Target, the [NiFe]-hydrogenase assembly chaperone HybE from Burkholderiales: MSQAQAVADRVQALEQRFAAIERERMAGLPFLHPGLRVQAIGVAPLAAEPAVLTGILLTPWFMNLVRLPLRPLDALAGLASGWAGVGLRVSRRIGQQPLDMLGGVEPGLGVFESASLFSPMGEFVDQAAAVAAALEVLHQLHRPTPAPTAPLPTPAAPSRRGFLMGRSAGVAR

Starting nanobody (VHH): QLQLVESGGGLVQAGGSMRLSCAASRNIVDYIMGWHRQAPGKQRELVAKIYKGYTYYADSVKGRFTISRDNTKNTVYLQMNSLKVEDTAVYYCAATHMENGAEYWGQGTQVTVSS

Predicted structure:
């Protein structure tokens, strides 16, 4: 199977899983946008991580950045490979921005990570409007950050860094 | 991982009432909480769900069942009134994370409605 076919199959699996989630888990809720459908936007490998797909997942109830391995991994294999534990958050750099991503797992899809961009989706009049917003987000995320005009002070050693955002997960039971 | 523990099931006479509880191991504000049931030999079906102020009920239980939640106690309730023999099933608590669709299930509690 070519890498291009493997990518296409993974994108299809992502879309099919979330379409099923819409039918099985979201049905009947009034915030479900009736004019939108599940669609992956720009979900593809990045040059620095050819084994990881990154892009946007658009649904009737959210638009998320998503990150998932090209080859499906179950939850244990995902942890061993450095993916966030299910329900736990991890900081990832997408383009020039650090993003706080939530770990998940789904049947037939395996592990993935997501960051919320929009929820709910009521501000979008239709699919084309939502897709346009997704493309603009991808464009902004991949825009080069202007380089500093002066050298930055060299950090001494990597300092211990507190996670400053609200605690995402990691509470033991 | 989110753990869900149901309680409150048992035997009840037709026409009676029962309240189920589902205790969650962590904060449930960002979850759609729901109850499903599976009668012997039947497929599991959605009974009710709640997210913030939004609720949904299956037609077979509208007007008889009420779902509610107490976020300070991480607990979801199903008040079941005017019970019928057809309500006999194992009742499961479920949680769906609003952000990524992640789903968690309890082990279920038996409700038996005798005529």

Every structure and outcome described here is a computational prediction, not a measurement. Residues are numbered sequentially along each chain rather than by an antibody scheme, and belong to the binder unless assigned to the target.

The site has two parts. Target residues R25 to F31 run from a helix into a loop and meet I32 of CDR1; K49, Y51, Y54 and Y56 of CDR2; and T96, G101 and E103 of CDR3. The middle of CDR3, H97 to N100, reaches target F31, W61 and a strand surface bearing N64, R89, L102, F112 and S116. Each trial is compared with the incumbent, the best design so far, initially the starting nanobody.

In trial 1, our model suggests that N100Q+A102Q hinders recognition of the target. N100 rests on target F112, while A102 only grazes target R25 and E106. Both mutations lengthen a side chain, but the variant has no reliable pose, and neither can be singled out.

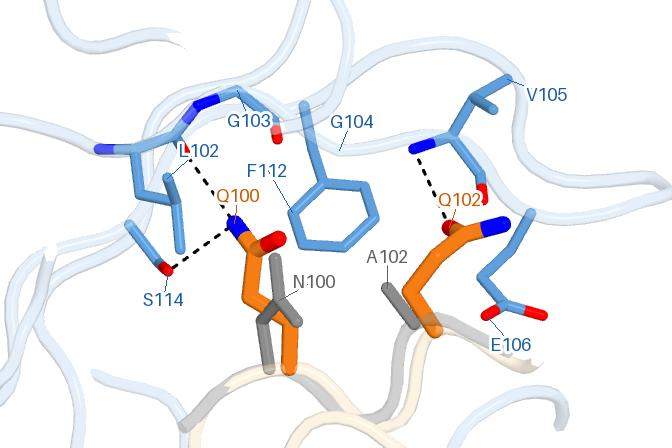
N100Q+A102Q near target E106 and F112, with old side chains gray, new ones orange and target residues blue. In every panel, a dashed line is a polar contact in that particular model; only those that persist from model to model count as bonds in the text.

Trial 2 tests N100D, predicted to bind more loosely than the incumbent. Aspartate keeps the shape of asparagine but trades a hydrogen-bond donor for a negative charge. That may be unwelcome beside target F112, although the new contacts are uncertain.

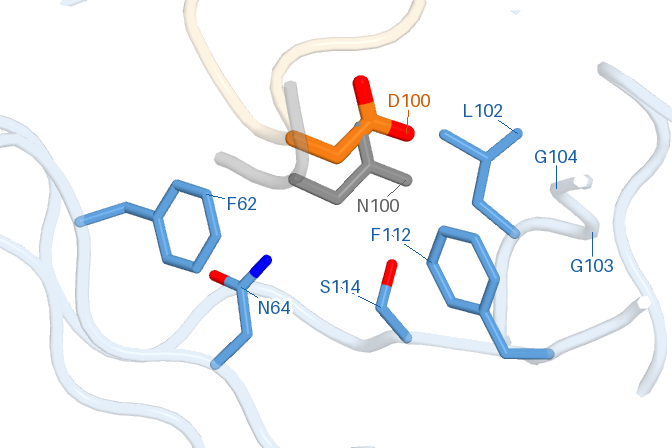
N100D near target L102, G103 and F112.

In trial 3, the Y54N+T96R variant's modelled engagement with the target fades sharply. It removes a ring from target P30 and F31 and puts a positive charge where threonine meets target R25. Lost packing or repulsion could be responsible, but there is no dependable pose to consult.

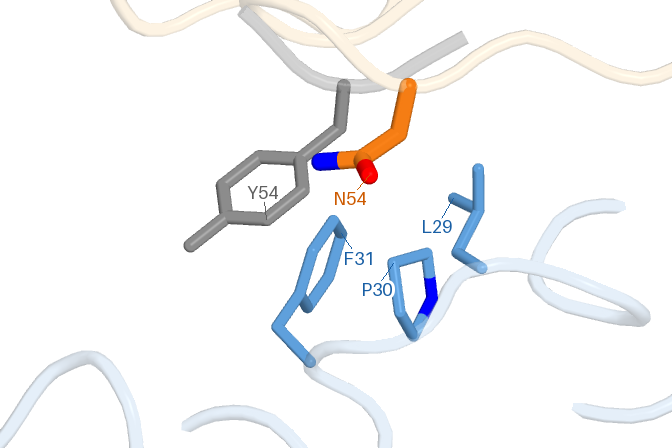
Y54N beside target P30 and F31.

Should Y54I+Y104Q, trial 4, be adopted, the target is expected to be held more weakly. Branched isoleucine may cover target P30 and F31 less well than a flat ring. However, Y104, which brushes target V86 and G87, changes too, and the variant's placement is unresolved.

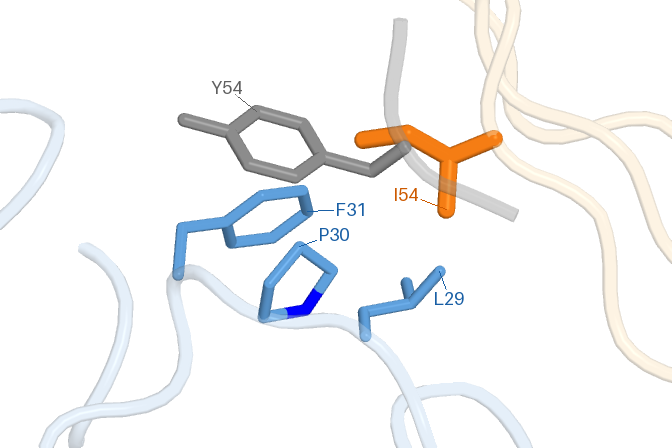
Y54I beside target P30 and F31.

In the Y51M variant of trial 5, predicted recognition is far poorer. Y51 lies against target F31, and flexible methionine yields no trustworthy pose. The pairing of two aromatic rings seems to supply something that hydrophobicity alone does not.

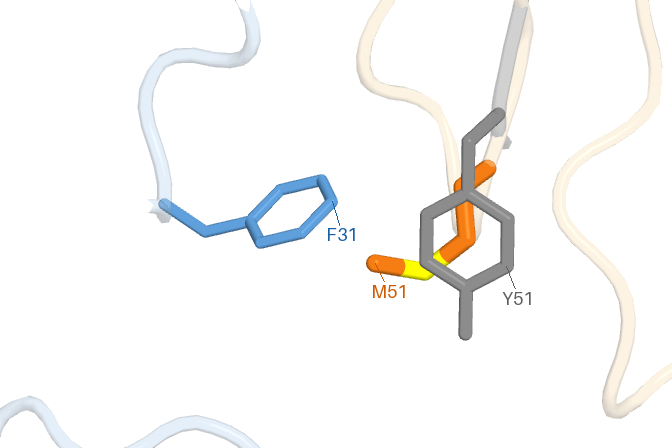
Y51M beside target F31.

In trial 6, our model suggests that Y54G hinders recognition. Glycine removes the side chain covering target P30 and F31 and makes the backbone more flexible. The resulting complex is uncertain, but this single mutation indicates that the tyrosine contributes.

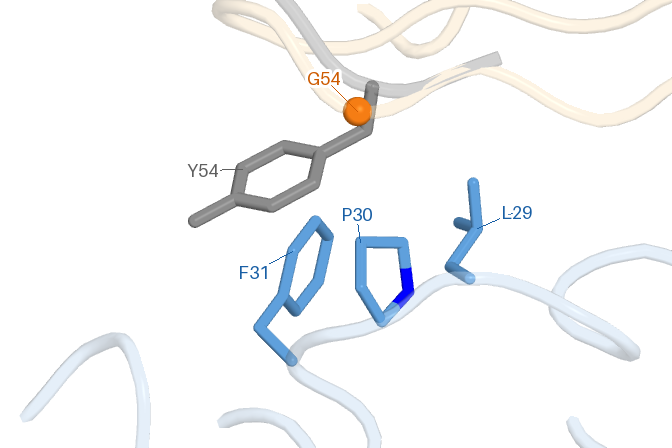
Y54G near target L29, P30 and F31.

Trial 7 tests E99Q, predicted to bind more tightly than the incumbent. Glutamine gives up the salt bridge to target R89 and the hydrogen bond to the target S116 backbone, bonding instead to both backbone and side chain of target S114. Its backbone bond to target N64 and packing against target L102 and S116 persist. An amide, able to donate as well as accept hydrogen bonds, may suit this partly nonpolar surface better than a charge. E99Q is carried forward.

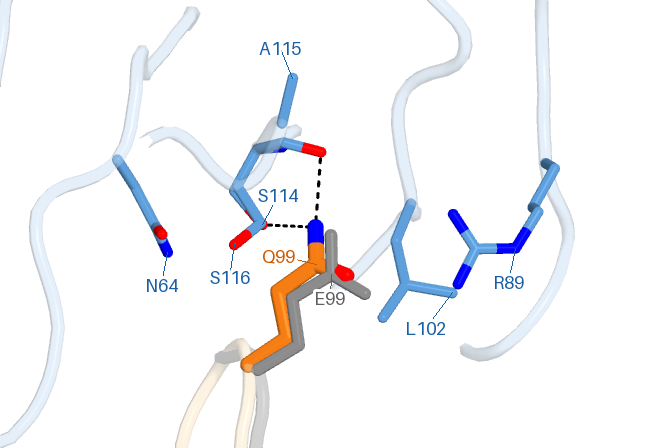
E99Q among target N64, R89, S114 and S116.

In trial 8, the T55M+N100V variant's computed engagement fades. T55 has no lasting target contact, and M55 merely skims target P30. V100 adds target L102 and G104 to the existing contact with target F112 but lacks the amide. The extra packing does not compensate for whichever mutation is costly.

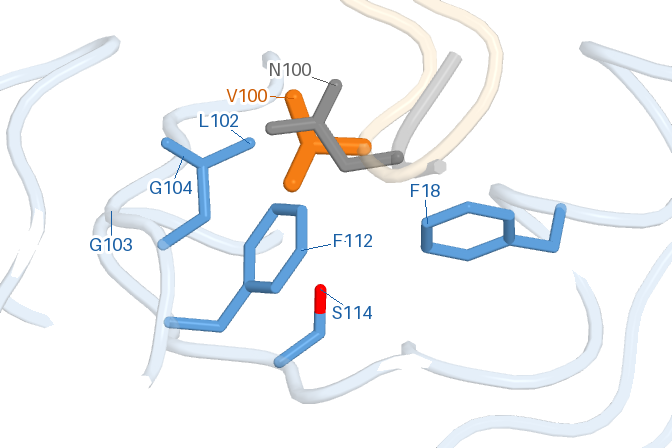
N100V near target L102, G104 and F112.

Should E103D, trial 9, be adopted, the target is expected to be held far more weakly. The shorter aspartate retains the packing and salt bridge with target R25, and N100 gains a hydrogen bond to the target G103 backbone. The contacts do not explain the loss, though reduced reach might strain the ion pair.

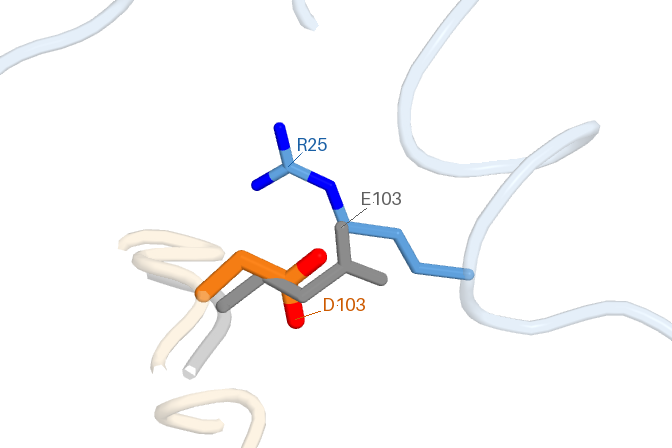
E103D beside target R25.

In the M98I variant of trial 10, predicted recognition is essentially intact. Both residues sit against target F31 and W61 and bond to the latter through their backbone, suggesting that either hydrophobic shape serves. The incumbent keeps M98.

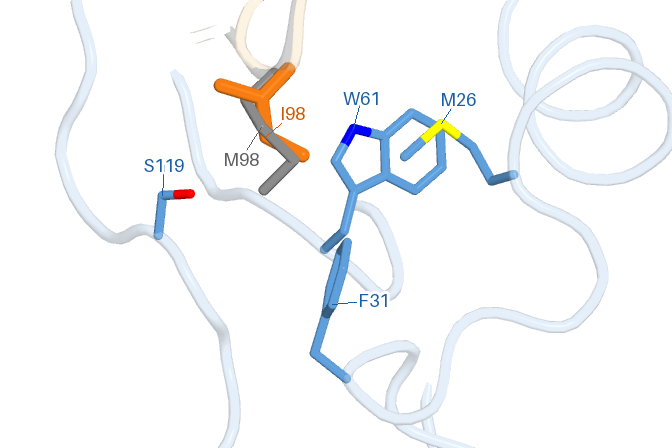
M98I near target F31 and W61.

In trial 11, our model suggests that Y56H hinders recognition. Both rings lie on target G28, so the contacts offer no clear cause. The smaller, more polar histidine may cover this loop less effectively.

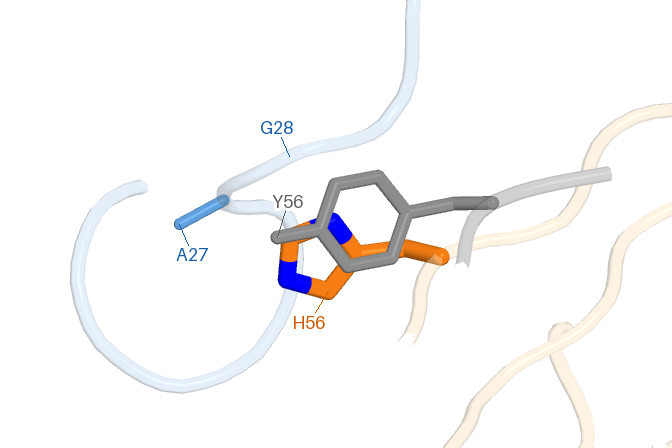
Y56H beside target A27 and G28.

Trial 12 tests I32V, predicted to bind far more tightly than the incumbent. Valine, one carbon smaller, still touches target M26 and L29. The new contacts arise at N100, which now packs against target L102 and G104 and hydrogen-bonds to the target G103 backbone. Less bulk in CDR1 plausibly lets CDR3 settle closer to the strands. I32V is carried forward.

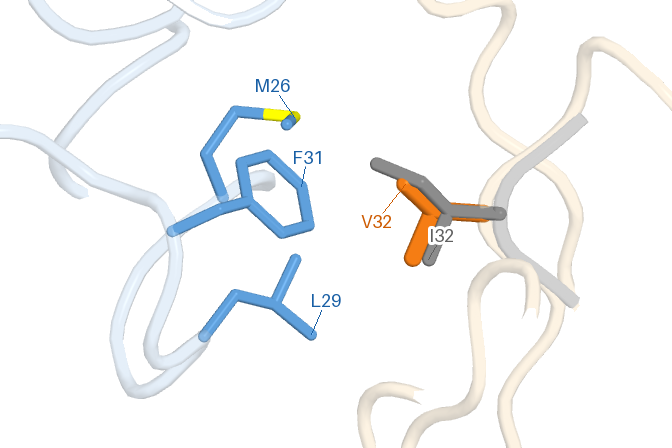
I32V near target M26, L29 and F31.

In trial 13, the Y56L+G101A variant's modelled engagement intensifies. L56 keeps the contact with target G28 and adds target L29, while A101 keeps the backbone bond to target R25 and reaches target I21. K49 loses its bond to the target A27 backbone. Added nonpolar packing may outweigh that loss, though the credit cannot be divided. Both mutations are carried forward.

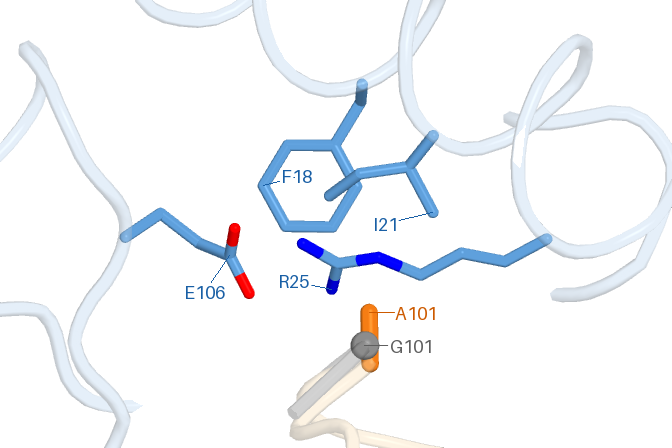
G101A near target F18, I21 and R25.

Should N100L, trial 14, be adopted, the target is expected to be held more weakly. Leucine touches target L102, G103 and F112, but loses the contact with target G104 and the hydrogen bond to the target G103 backbone. Together with the earlier variants here, this suggests a preference for a short, neutral amide.

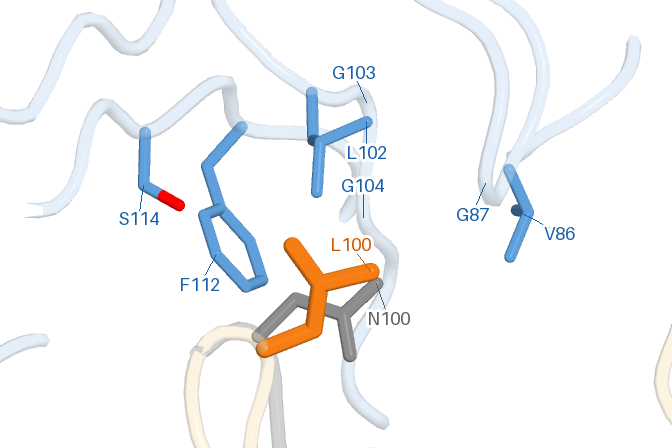
N100L near target L102, G103, G104 and F112.

In the T96A variant of trial 15, predicted recognition is far poorer. Threonine leans on target R25, and the alanine variant cannot be placed reliably. The missing hydroxyl and methyl may support that arginine or the shape of CDR3.

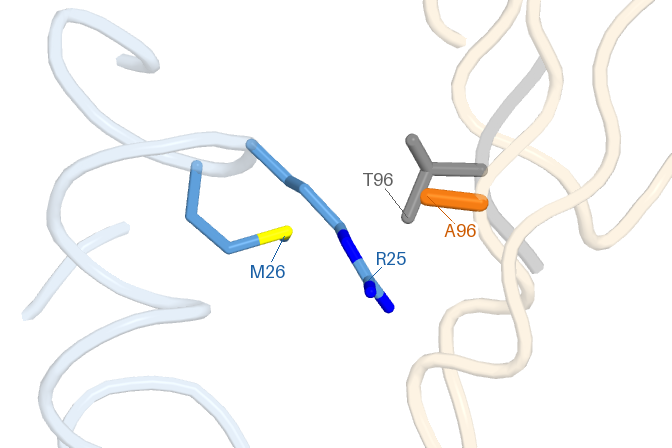
T96A beside target R25 and M26.

In trial 16, our model suggests that Y54P+A101G hinders recognition. Proline keeps target P30 but loses target F31, and glycine gives up target I21. Elsewhere, L56 leaves target L29, and N100 loses target L102 and its bond to target G103, although Q1 picks up target V86. The loosening appears to spread, but cannot be traced to one mutation.

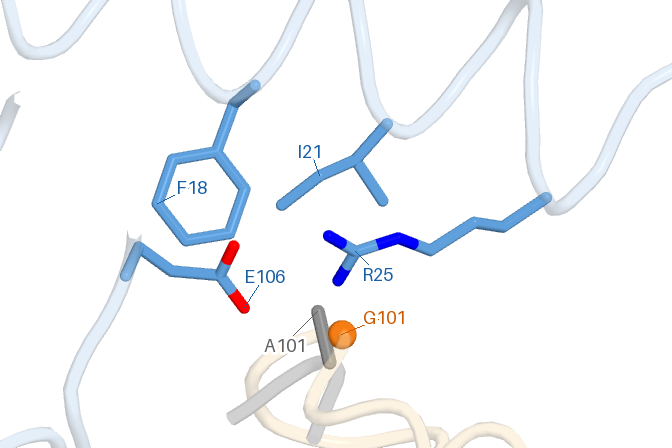
A101G near target F18, I21 and R25.

Trial 17 tests Y54F+L56M, predicted to bind far more loosely than the incumbent. F54 still covers target P30 and F31, M56 touches target G28 but no longer target L29, and K49 regains its bond to target A27. These modest shifts do not account for so large a loss; the tyrosine hydroxyl, the leucine branch or both may matter.

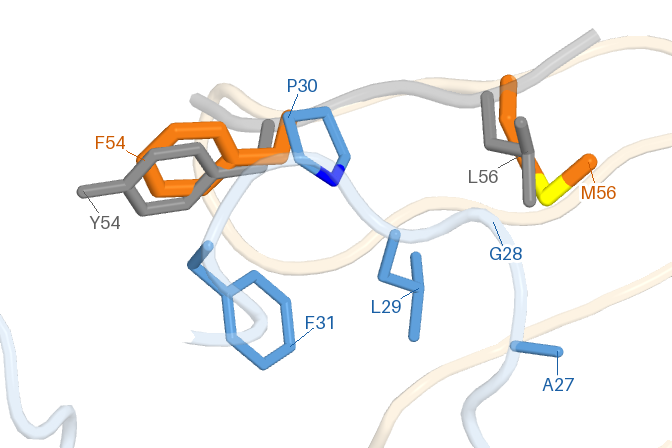
Y54F+L56M along target A27 to F31.

In trial 18, the Y51W variant's computed engagement fades. Tryptophan preserves the contact with target F31 and adds target P120, so lost contacts are not the explanation. The larger ring may fit less comfortably than tyrosine.

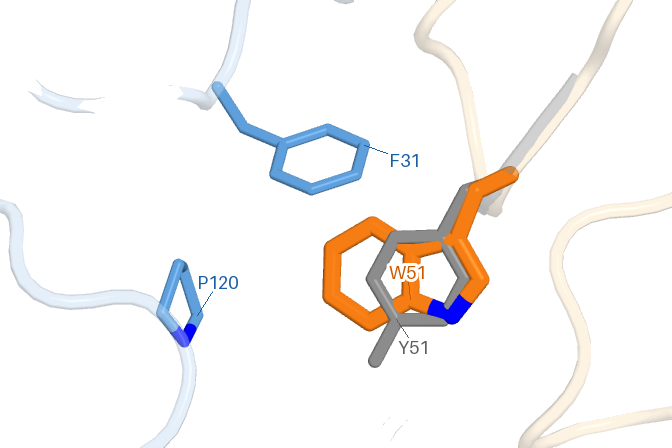
Y51W near target F31 and P120.

The best design overall is the trial 13 variant, which carries I32V+Y56L+E99Q+G101A. Its interface is modelled with confidence, and it is predicted to bind far better than the starting nanobody.

Final sequence: QLQLVESGGGLVQAGGSMRLSCAASRNIVDYVMGWHRQAPGKQRELVAKIYKGYTLYADSVKGRFTISRDNTKNTVYLQMNSLKVEDTAVYYCAATHMQNAAEYWGQGTQVTVSS

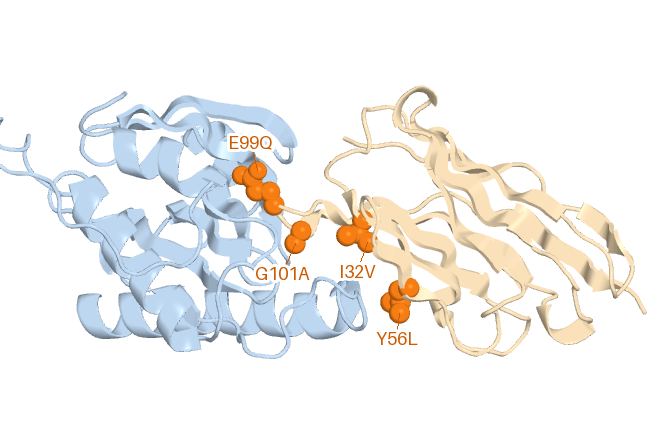
The final complex, with the target pale blue, the binder pale orange and side chains that differ from the start as orange spheres.

The predictions favor a binder that holds both the target's helix and loop and its strand surface. Around target R25, they favor threonine at 96 and the full reach of glutamate at 103. Along the target loop, they favor tyrosines at 51 and 54 against target F31 and a compact valine at 32 against target L29, while methionine or isoleucine serves at 98. Leucine at 56 and alanine at 101 are favored as a pair, adding nonpolar contact with target L29 and I21. On the strands, the preference is for neutral amides, with Q99 bonding to target S114 and N100 to the target G103 backbone.

The predictions disfavor trimming 96 or 103, exchanging Y51 for a flexible or larger side chain, removing the side chain at 54, placing histidine at 56, and making 100 acidic or purely hydrophobic. Extra contacts or a salt bridge alone do not ensure better predicted binding.